# Designing a minibinder against an OmdA domain protein

The target is an OmdA domain containing protein from Actinomycetes.

Target sequence: MEYLDLADRDEWEAWLAAHPGERSVWLRIGKERSPEGRLRIGPALEAALCFGWIDGHRKALDGDSFLQRYSPRTKRSPWSRRNRGIAEALVAAGRMRPAGLAEIERAKAEGRWPDAA

Starting minibinder: SLQTWRSLFAGVEKEHQKLSDDPDVTLAEVEAEMDHVSVFTGPLQRYEQKYKAAGLGDDKEGQEFFKTTFQKLSDIMDELKAMRARVRKRDQ

Co-folded model of the target and the binder:
């Protein structure tokens, strides 16, 4: 099974920028209690949301890490309360990229972004 | 590693070629790619700093990679700006 094993958030962001047309990818993520030096789930999710991607299923890999699936958002991709909260914080901090902003605006235009979220 | 970054940059080149070959490329696609290319530069600069800090500043392979890759990113951005201008005229 193929997956990305990237050193840090910078490599993950570079990958997202270089592969806007990719269908999906499995990304290796360090577990909370694993040795330091692995990309963690928080920074990985933030970067994905900035580029208009969404987290999907997880899979076990080994004692120190798991695989997290990421894919570009489609019209049918959900906006969970958790992901809306993260996205709103990224927008407020000026960290959201144009691709991520476009997905938020699409959801709002289609009535899929509740005001009381 | 340099091999990781060679692969990441190859992805940038592939996407650029795809847009260059598409007679129906949209303004939105060109502008999105300009953003992606601009985002790539900061991480590469930080990686070069780490590469030098690891004692590899005299490594010729690394020196050549960073020099040529930064130049190619600049060239790609110039080409995307030209593409944006052509698409704007086509769509008028």
């Amino acid at each position: 099974m193929e997956y990305l094993d990237l050193a840090d958030r910078d490599e993950w962001e570079a990958w997202l920028a270089a592969h806007p047309g990719e269908r999906s990818v499995w990304l290796r993520i360090g577990k909370e209690r694993s040795p330091e030096g692995r990309l963690r789930i928080g920074p990985a999710l933030e970067a994905a949301l900035c580029f208009g991607w969404i987290d999907g299923h997880r899979k076990a890999l080994d004692g120190d890490s798991f695989l997290q699936r990421y894919s570009p958002r489609t019209k049918r991709s959900p906006w969970s309360r958790r992901n809306r909260g993260i996205a709103e914080a990224l927008v407020a901090a000026g960290r959201m990229r144009p691709a991520g902003l476009a997905e938020i605006e699409r959801a709002k235009a289609e009535g899929r972004w509740p005001d009381a979220a | 590693s340099l091999q990781t970054w060679r692969s990441l940059f190859a992805g940038v080149e592939k996407e650029h070629q795809k847009l260059s070959d598409d007679p129906d490329v949209t303004l939105a696609e060109v502008e999105a790619e300009m953003d992606h290319v601009s985002v790539f530069t900061g991480p590469l600069q930080r990686y070069e700093q780490k590469y030098k800090a690891a004692g590899l500043g005299d490594d010729k392979e690394g020196q050549e990679f960073f020099k040529t890759t930064f130049q190619k990113l600049s060239d790609i951005m110039d080409e995307l700006k030209a593409m944006r201008a052509r698409v704007r005229k086509r769509d008028q």

All structures and changes in binding described here come from computation, not from measurement.

## The binder's first two helices

The first candidate changes the binder's leucine 8 to glutamine and glutamate 33 to lysine. Leu8 rests against the target's Glu11, Ala14 and Trp15, while Glu33 just grazes target Pro20. Predicted binding is greatly reduced, and the starting design remains the running best. The complex cannot be placed reliably, perhaps because a polar amide suits the greasy Ala14 and Trp15 surface poorly, though either change could contribute.

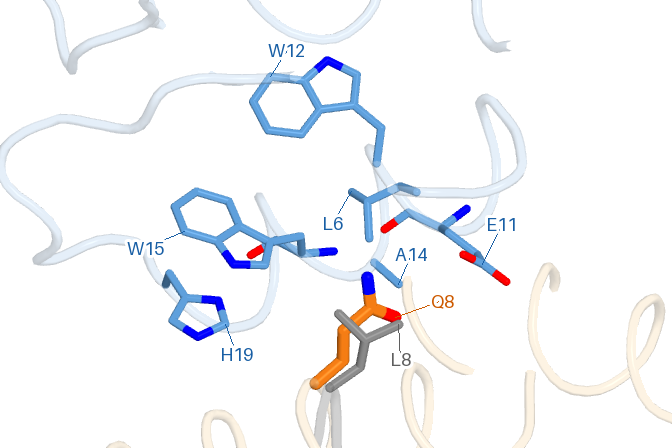
Leucine 8 to glutamine, overlaid on the earlier pose near target Glu11, Ala14 and Trp15, with the old side chain gray, the new one orange and target residues blue. Throughout, dashed lines are the polar contacts of just the one model drawn; only those that persist from model to model count as bonds in the text.

Next come tryptophan 5 to tyrosine, valine 39 to isoleucine and leucine 56 to lysine. Trp5 hydrogen-bonds to target Glu11 and leans on it and Ala14, Val39 meets target Phe51 and Arg97, and Leu56 lies in a loop off the interface. The modelled interaction gets much weaker. Ile39 adds target Ala17, but Tyr5 gives up the hydrogen bond and Ala14, and binder Leu8 loses Glu11. Those losses on the first helix are a plausible cause, although no change is isolated.

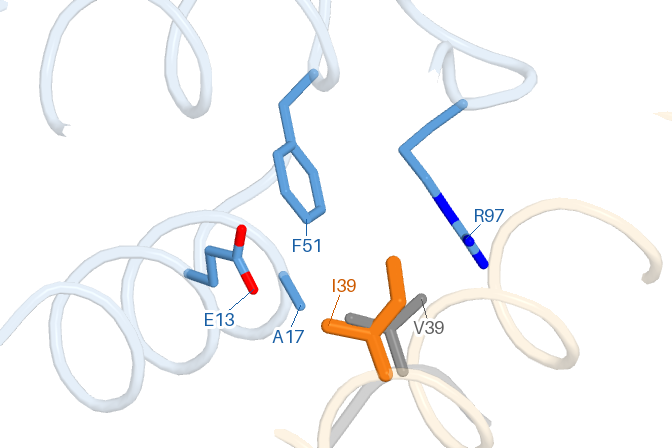
Valine 39 to isoleucine, with target Glu13, Ala17, Phe51 and Arg97.

Another candidate changes leucine 8 to phenylalanine, at the target's Ala14 and Trp15, and valine 39 to phenylalanine, at its Phe51 and Arg97. Predicted binding is improved, making this the running best. Both rings keep the old contacts, with Phe8 also reaching target Leu6 and Phe39 target Glu13. The larger side chains probably bury more surface.

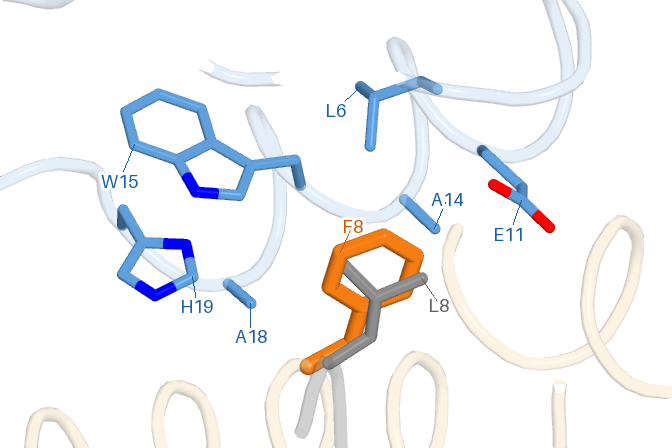
Leucine 8 to phenylalanine, with target Leu6, Glu11, Ala14 and Trp15.

Changing phenylalanine 8 to leucine removes the ring beside target Leu6 and Trp15, and comes with glutamate 33 to lysine at the fringe of target Pro20. Predicted binding is unchanged, so the running best stands. Leu8 loses only Leu6, and Lys33 finds no stable partner. This suggests that Phe39 supplied most of the preceding gain, and that glutamine was the first candidate's problem.

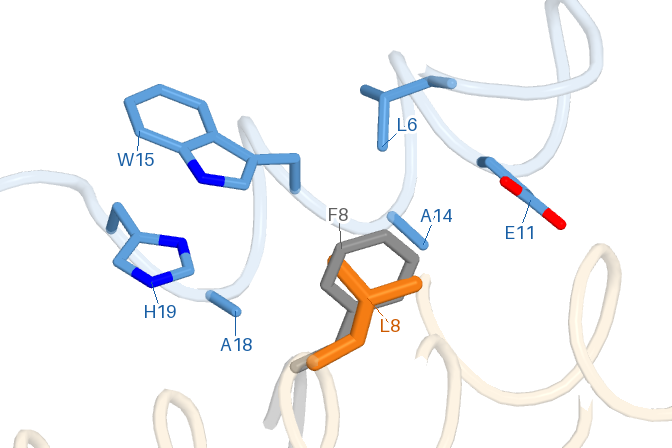
Phenylalanine 8 to leucine, with target Leu6, Glu11, Ala14 and Trp15.

On the second helix, histidine 36 to asparagine replaces a ring touching the target's Ala17, Pro20 and Phe51. This candidate is predicted to bind more tightly and becomes the running best. Asn36 retains only Ala17, so the contacts do not explain the gain. A smaller residue may simply fit more easily near the binder's Phe39.

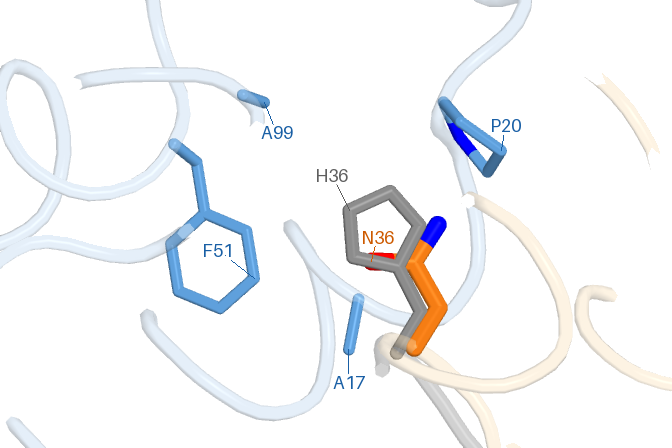
Histidine 36 to asparagine, with target Ala17, Pro20 and Phe51.

## The rim and the outer surface

The following candidate combines phenylalanine 8 to leucine, leucine 27 to glutamate and glutamate 33 to phenylalanine. Phe8 covers the target patch around Trp15, Leu27 has no lasting target contact, and Glu33 skims target Pro20. The modelled interaction is about as strong as before, and nothing is kept. Glu27 stays free, Phe33 only brushes target Ala17 and Pro20, and binder Asn36 gains a hydrogen bond to the Ala17 backbone. These small adjustments apparently add up to little.

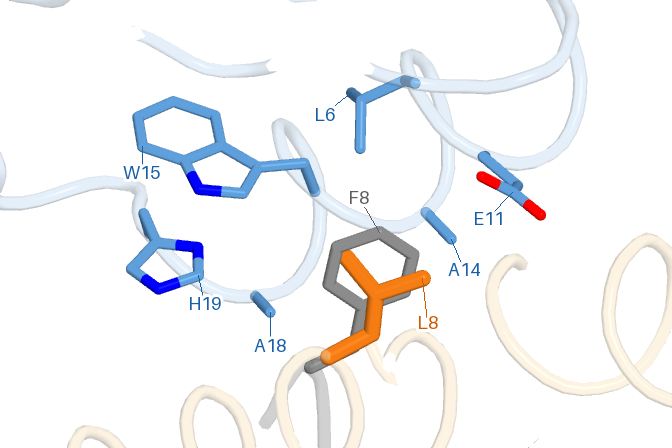
Phenylalanine 8 to leucine, with target Leu6, Ala14, Trp15 and Ala18.

Serine 74 to alanine alters a third-helix residue that does not engage the target. Predicted binding holds level, and the running best keeps its serine. Ala74 is equally uninvolved, which presumably explains the indifference.

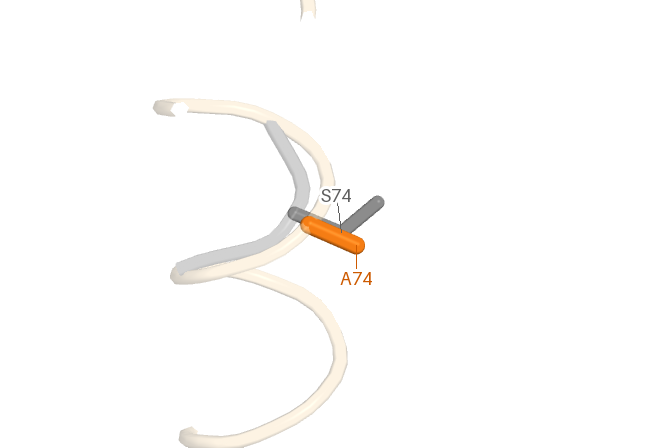
Serine 74 to alanine, with no target residue close enough to draw.

Serine 74 to alanine is then joined by glutamate 33 to arginine, beside target Pro20, and proline 43 to arginine, where the proline sits against target Asp10. The modelled interaction gets stronger, and all three changes enter the running best. Arg43 forms salt bridges with the target's Asp10 and Glu13, whereas Arg33 remains marginal. Elsewhere, binder Phe40 reaches target Ala18, and Lys50 pairs with Asp10 as Arg46 eases off it while keeping its salt bridge. Arg43 is the likeliest contributor, since it complements an acidic surface and removes a proline from a helix, but its effect is not separated from that of Arg33.

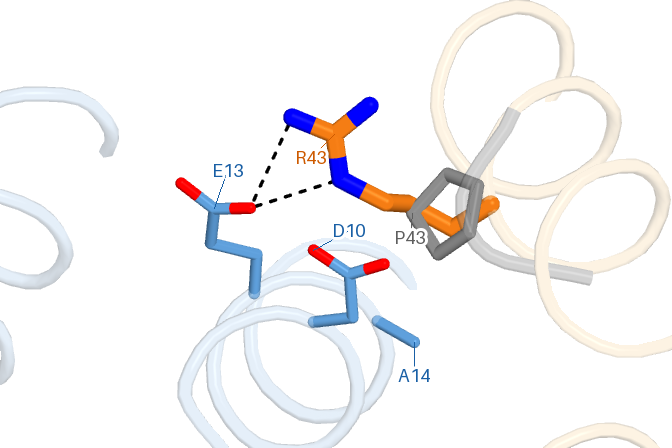
Proline 43 to arginine, with target Asp10, Glu13 and Ala14.

## The alanine face and the acidic patch

Glutamate 15 to isoleucine, arginine 33 to alanine and phenylalanine 40 to glutamine are made together. Glu15 lies against target Pro20, Arg33 just reaches it, and Phe40 covers target Ala14 and Ala18. Predicted binding falls sharply, and the changes are dropped. No dependable complex emerges. Losing the nonpolar cover over those alanines is a reasonable suspect, though the other changes may share the blame.

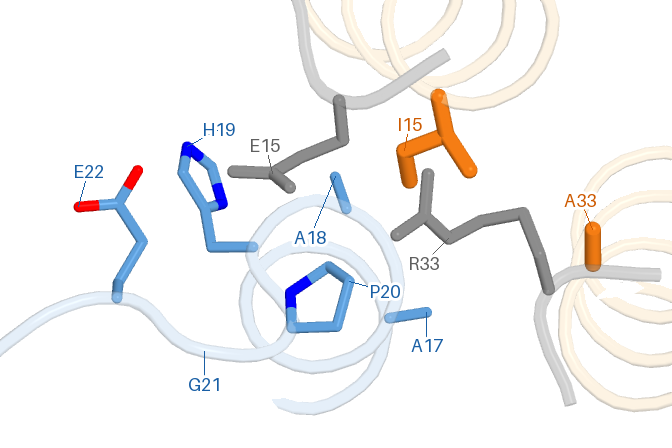
Glutamate 15 to isoleucine and arginine 33 to alanine, with target Ala18, His19, Pro20 and Glu22.

Phenylalanine 8 to valine shrinks the side chain spanning target Leu6, Glu11, Ala14 and Trp15. Predicted binding is essentially unchanged, and Phe8 stays. Valine still meets Ala14 and Trp15, so a modest hydrophobic group seems sufficient here.

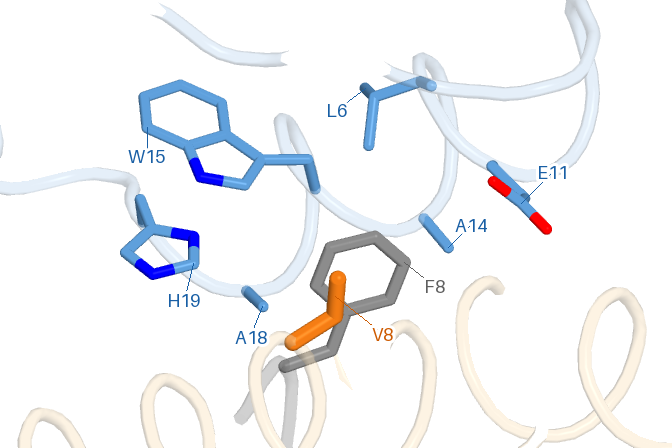
Phenylalanine 8 to valine, with target Leu6, Glu11, Ala14 and Trp15.

The next candidate pairs arginine 33 to lysine, at the edge of target Pro20, with arginine 43 to tyrosine, where the arginine bridges target Asp10 and Glu13. It is predicted to bind more weakly and is set aside. Lys33 loses touch with the target, while Tyr43 contacts both acids and hydrogen-bonds to Glu13. Since Lys33 appeared harmless earlier, the lost charge at 43 is the more likely cause.

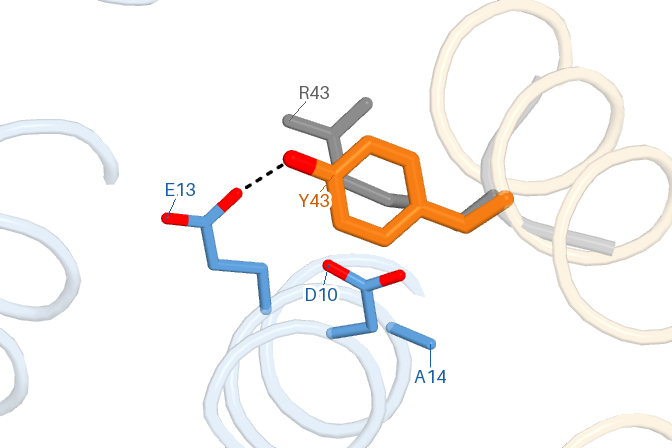
Arginine 43 to tyrosine, with target Asp10, Glu13 and Ala14.

Phenylalanine 8 to aspartate is tried with lysine 50 to tyrosine. Phe8 occupies the patch by target Trp15, and Lys50 forms salt bridges with target Asp8 and Asp10. Here the modelled interaction gets far weaker, leaving the running best in place. The binding arrangement becomes uncertain, and either change could be why: one puts a carboxylate on a nonpolar patch near target Glu11, and the other removes a complementary charge.

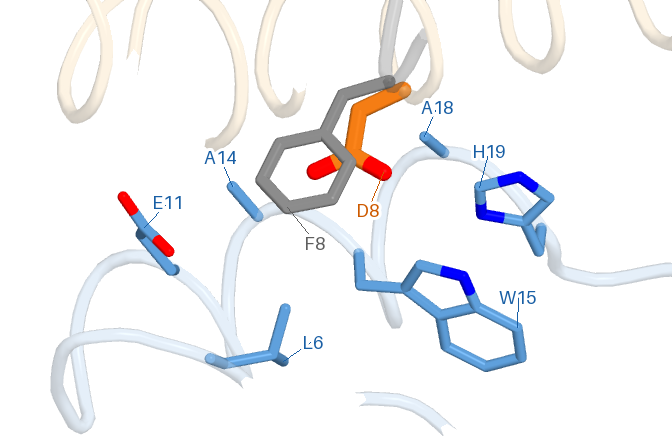
Phenylalanine 8 to aspartate, overlaid on the earlier pose near target Glu11, Ala14 and Trp15.

## Along the second helix

Phenylalanine 39 to lysine replaces the ring lying against the target's Glu13, Phe51 and Arg97. Predicted binding is greatly reduced, so Phe39 stays. Lys39 loses Glu13 and Phe51 and brings its positive charge close to Arg97, while binder Arg43 settles closer to Glu13. Repulsion and lost aromatic packing probably both matter, showing that a lysine can be costly even near the target's acids.

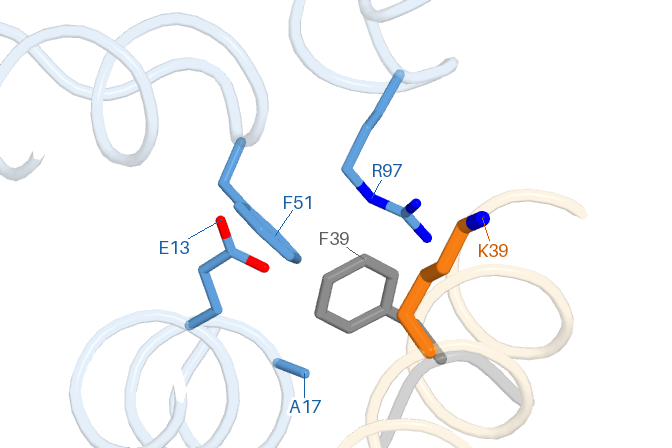
Phenylalanine 39 to lysine, with target Glu13, Ala17, Phe51 and Arg97.

Phenylalanine 40 to leucine comes with arginine 46 to threonine. Phe40 spans target Ala14 and Ala18, and Arg46 pairs with target Asp10. The candidate is predicted to bind more weakly and is not kept. Leu40 no longer reaches Ala18, Thr46 hardly meets Asp10, and binder Trp5 loses its hydrogen bond to target Glu11. Both replacements look too short, but their costs cannot be separated.

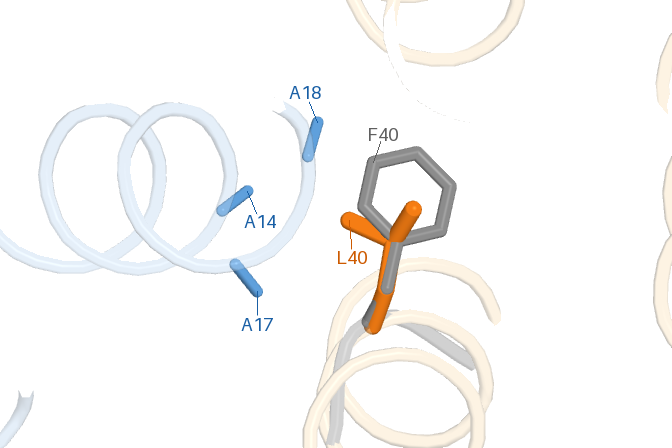
Phenylalanine 40 to leucine, with target Ala14, Ala17 and Ala18.

Arginine 43 to lysine revisits the residue bridging target Asp10 and Glu13. Predicted binding is unchanged, and the arginine remains. Lys43 preserves those salt bridges and also touches target Ala14, while binder Arg46 again leans on Asp10. A long, positive side chain seems to be what counts.

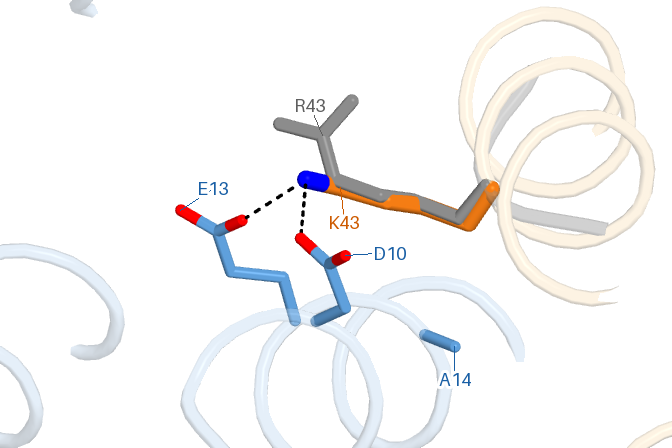
Arginine 43 to lysine, with target Asp10, Glu13 and Ala14.

Phenylalanine 39 to alanine and phenylalanine 40 to arginine replace the rings facing target Phe51 and target Ala14 and Ala18, respectively. The modelled interaction weakens drastically, and both are discarded. No trustworthy placement is found, plausibly because the pair strips out the hydrophobic center and sets a charge against the alanines.

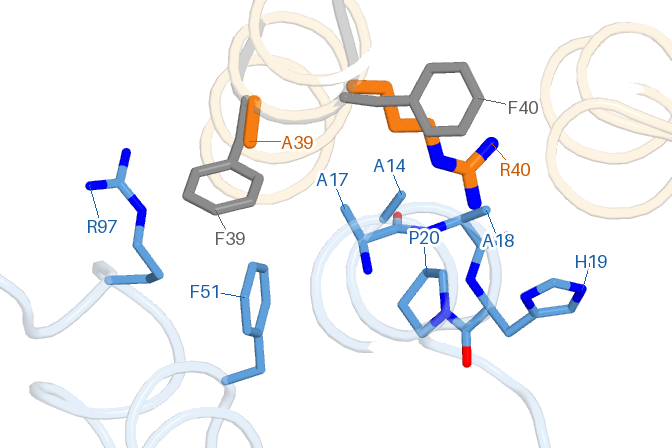
Phenylalanine 39 to alanine and phenylalanine 40 to arginine, overlaid on the earlier pose near target Ala14, Ala18, Phe51 and Arg97.

## Along the first helix

Phenylalanine 8 to leucine is now made alone, at the site bounded by target Leu6, Glu11, Ala14 and Trp15. Predicted binding stays about the same, as does the running best. Leu8 holds Glu11 and Trp15, again suggesting that the ring's extra reach is dispensable.

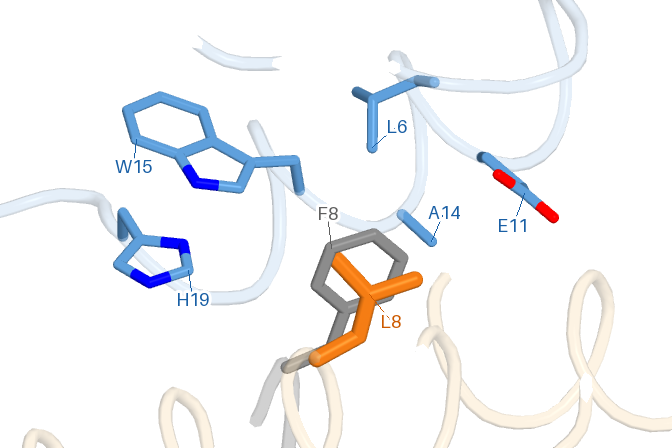
Phenylalanine 8 to leucine, with target Leu6, Glu11, Ala14 and Trp15.

Glutamate 15 to alanine trims the side chain resting on target Pro20. There is no appreciable shift in predicted binding, and Glu15 is retained. Ala15 still touches Pro20, and binder Val12 gains a backbone hydrogen bond with target Ala18. The carboxylate apparently contributes little.

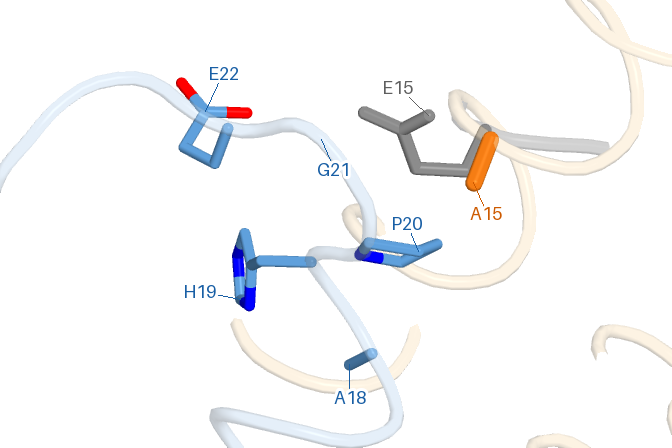
Glutamate 15 to alanine, with target Ala18, His19, Pro20 and Glu22.

## What the target wants

The best design overall carries Phe8, Arg33, Asn36, Phe39, Arg43 and Ala74. It has a confidently modelled interface and is predicted to bind much more tightly than the start.

Final sequence: SLQTWRSFFAGVEKEHQKLSDDPDVTLAEVEARMDNVSFFTGRLQRYEQKYKAAGLGDDKEGQEFFKTTFQKLADIMDELKAMRARVRKRDQ

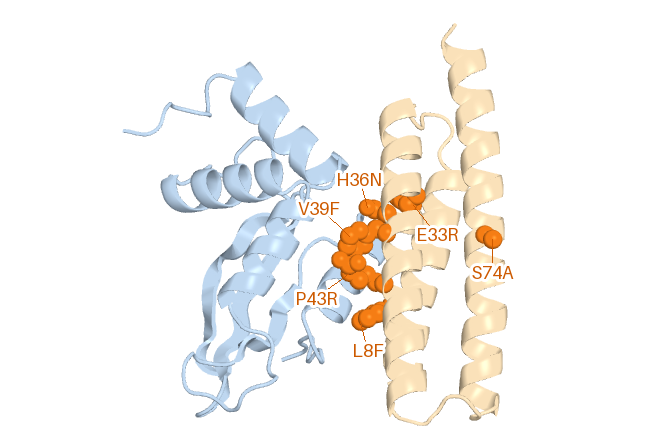
The final complex, with the target pale blue, the binder pale orange and side chains that differ from the start as orange spheres.

The predictions favor a hydrophobic center: binder Phe39 against target Phe51 and Arg97, and Phe40 over target Ala14 and Ala18, although position 40 was only changed alongside others. Binder position 8, facing target Trp15, accepts phenylalanine, leucine or valine, and asparagine is preferred to histidine at 36. Trp5, which hydrogen-bonds to target Glu11, looks worth keeping.

Beside that center, they favor positive charge toward the target's Asp8, Asp10 and Glu13, supplied by arginine or lysine at binder position 43 and probably helped by Arg46 and Lys50. Binder Asp35 pairs with target Arg97 but was never varied, while positions 15, 33 and 74 appear more forgiving.

The modelled results argue against lysine at 39 and, less directly, against polar or charged residues at 8 and 40 or giving up the positive charges that face the acidic patch.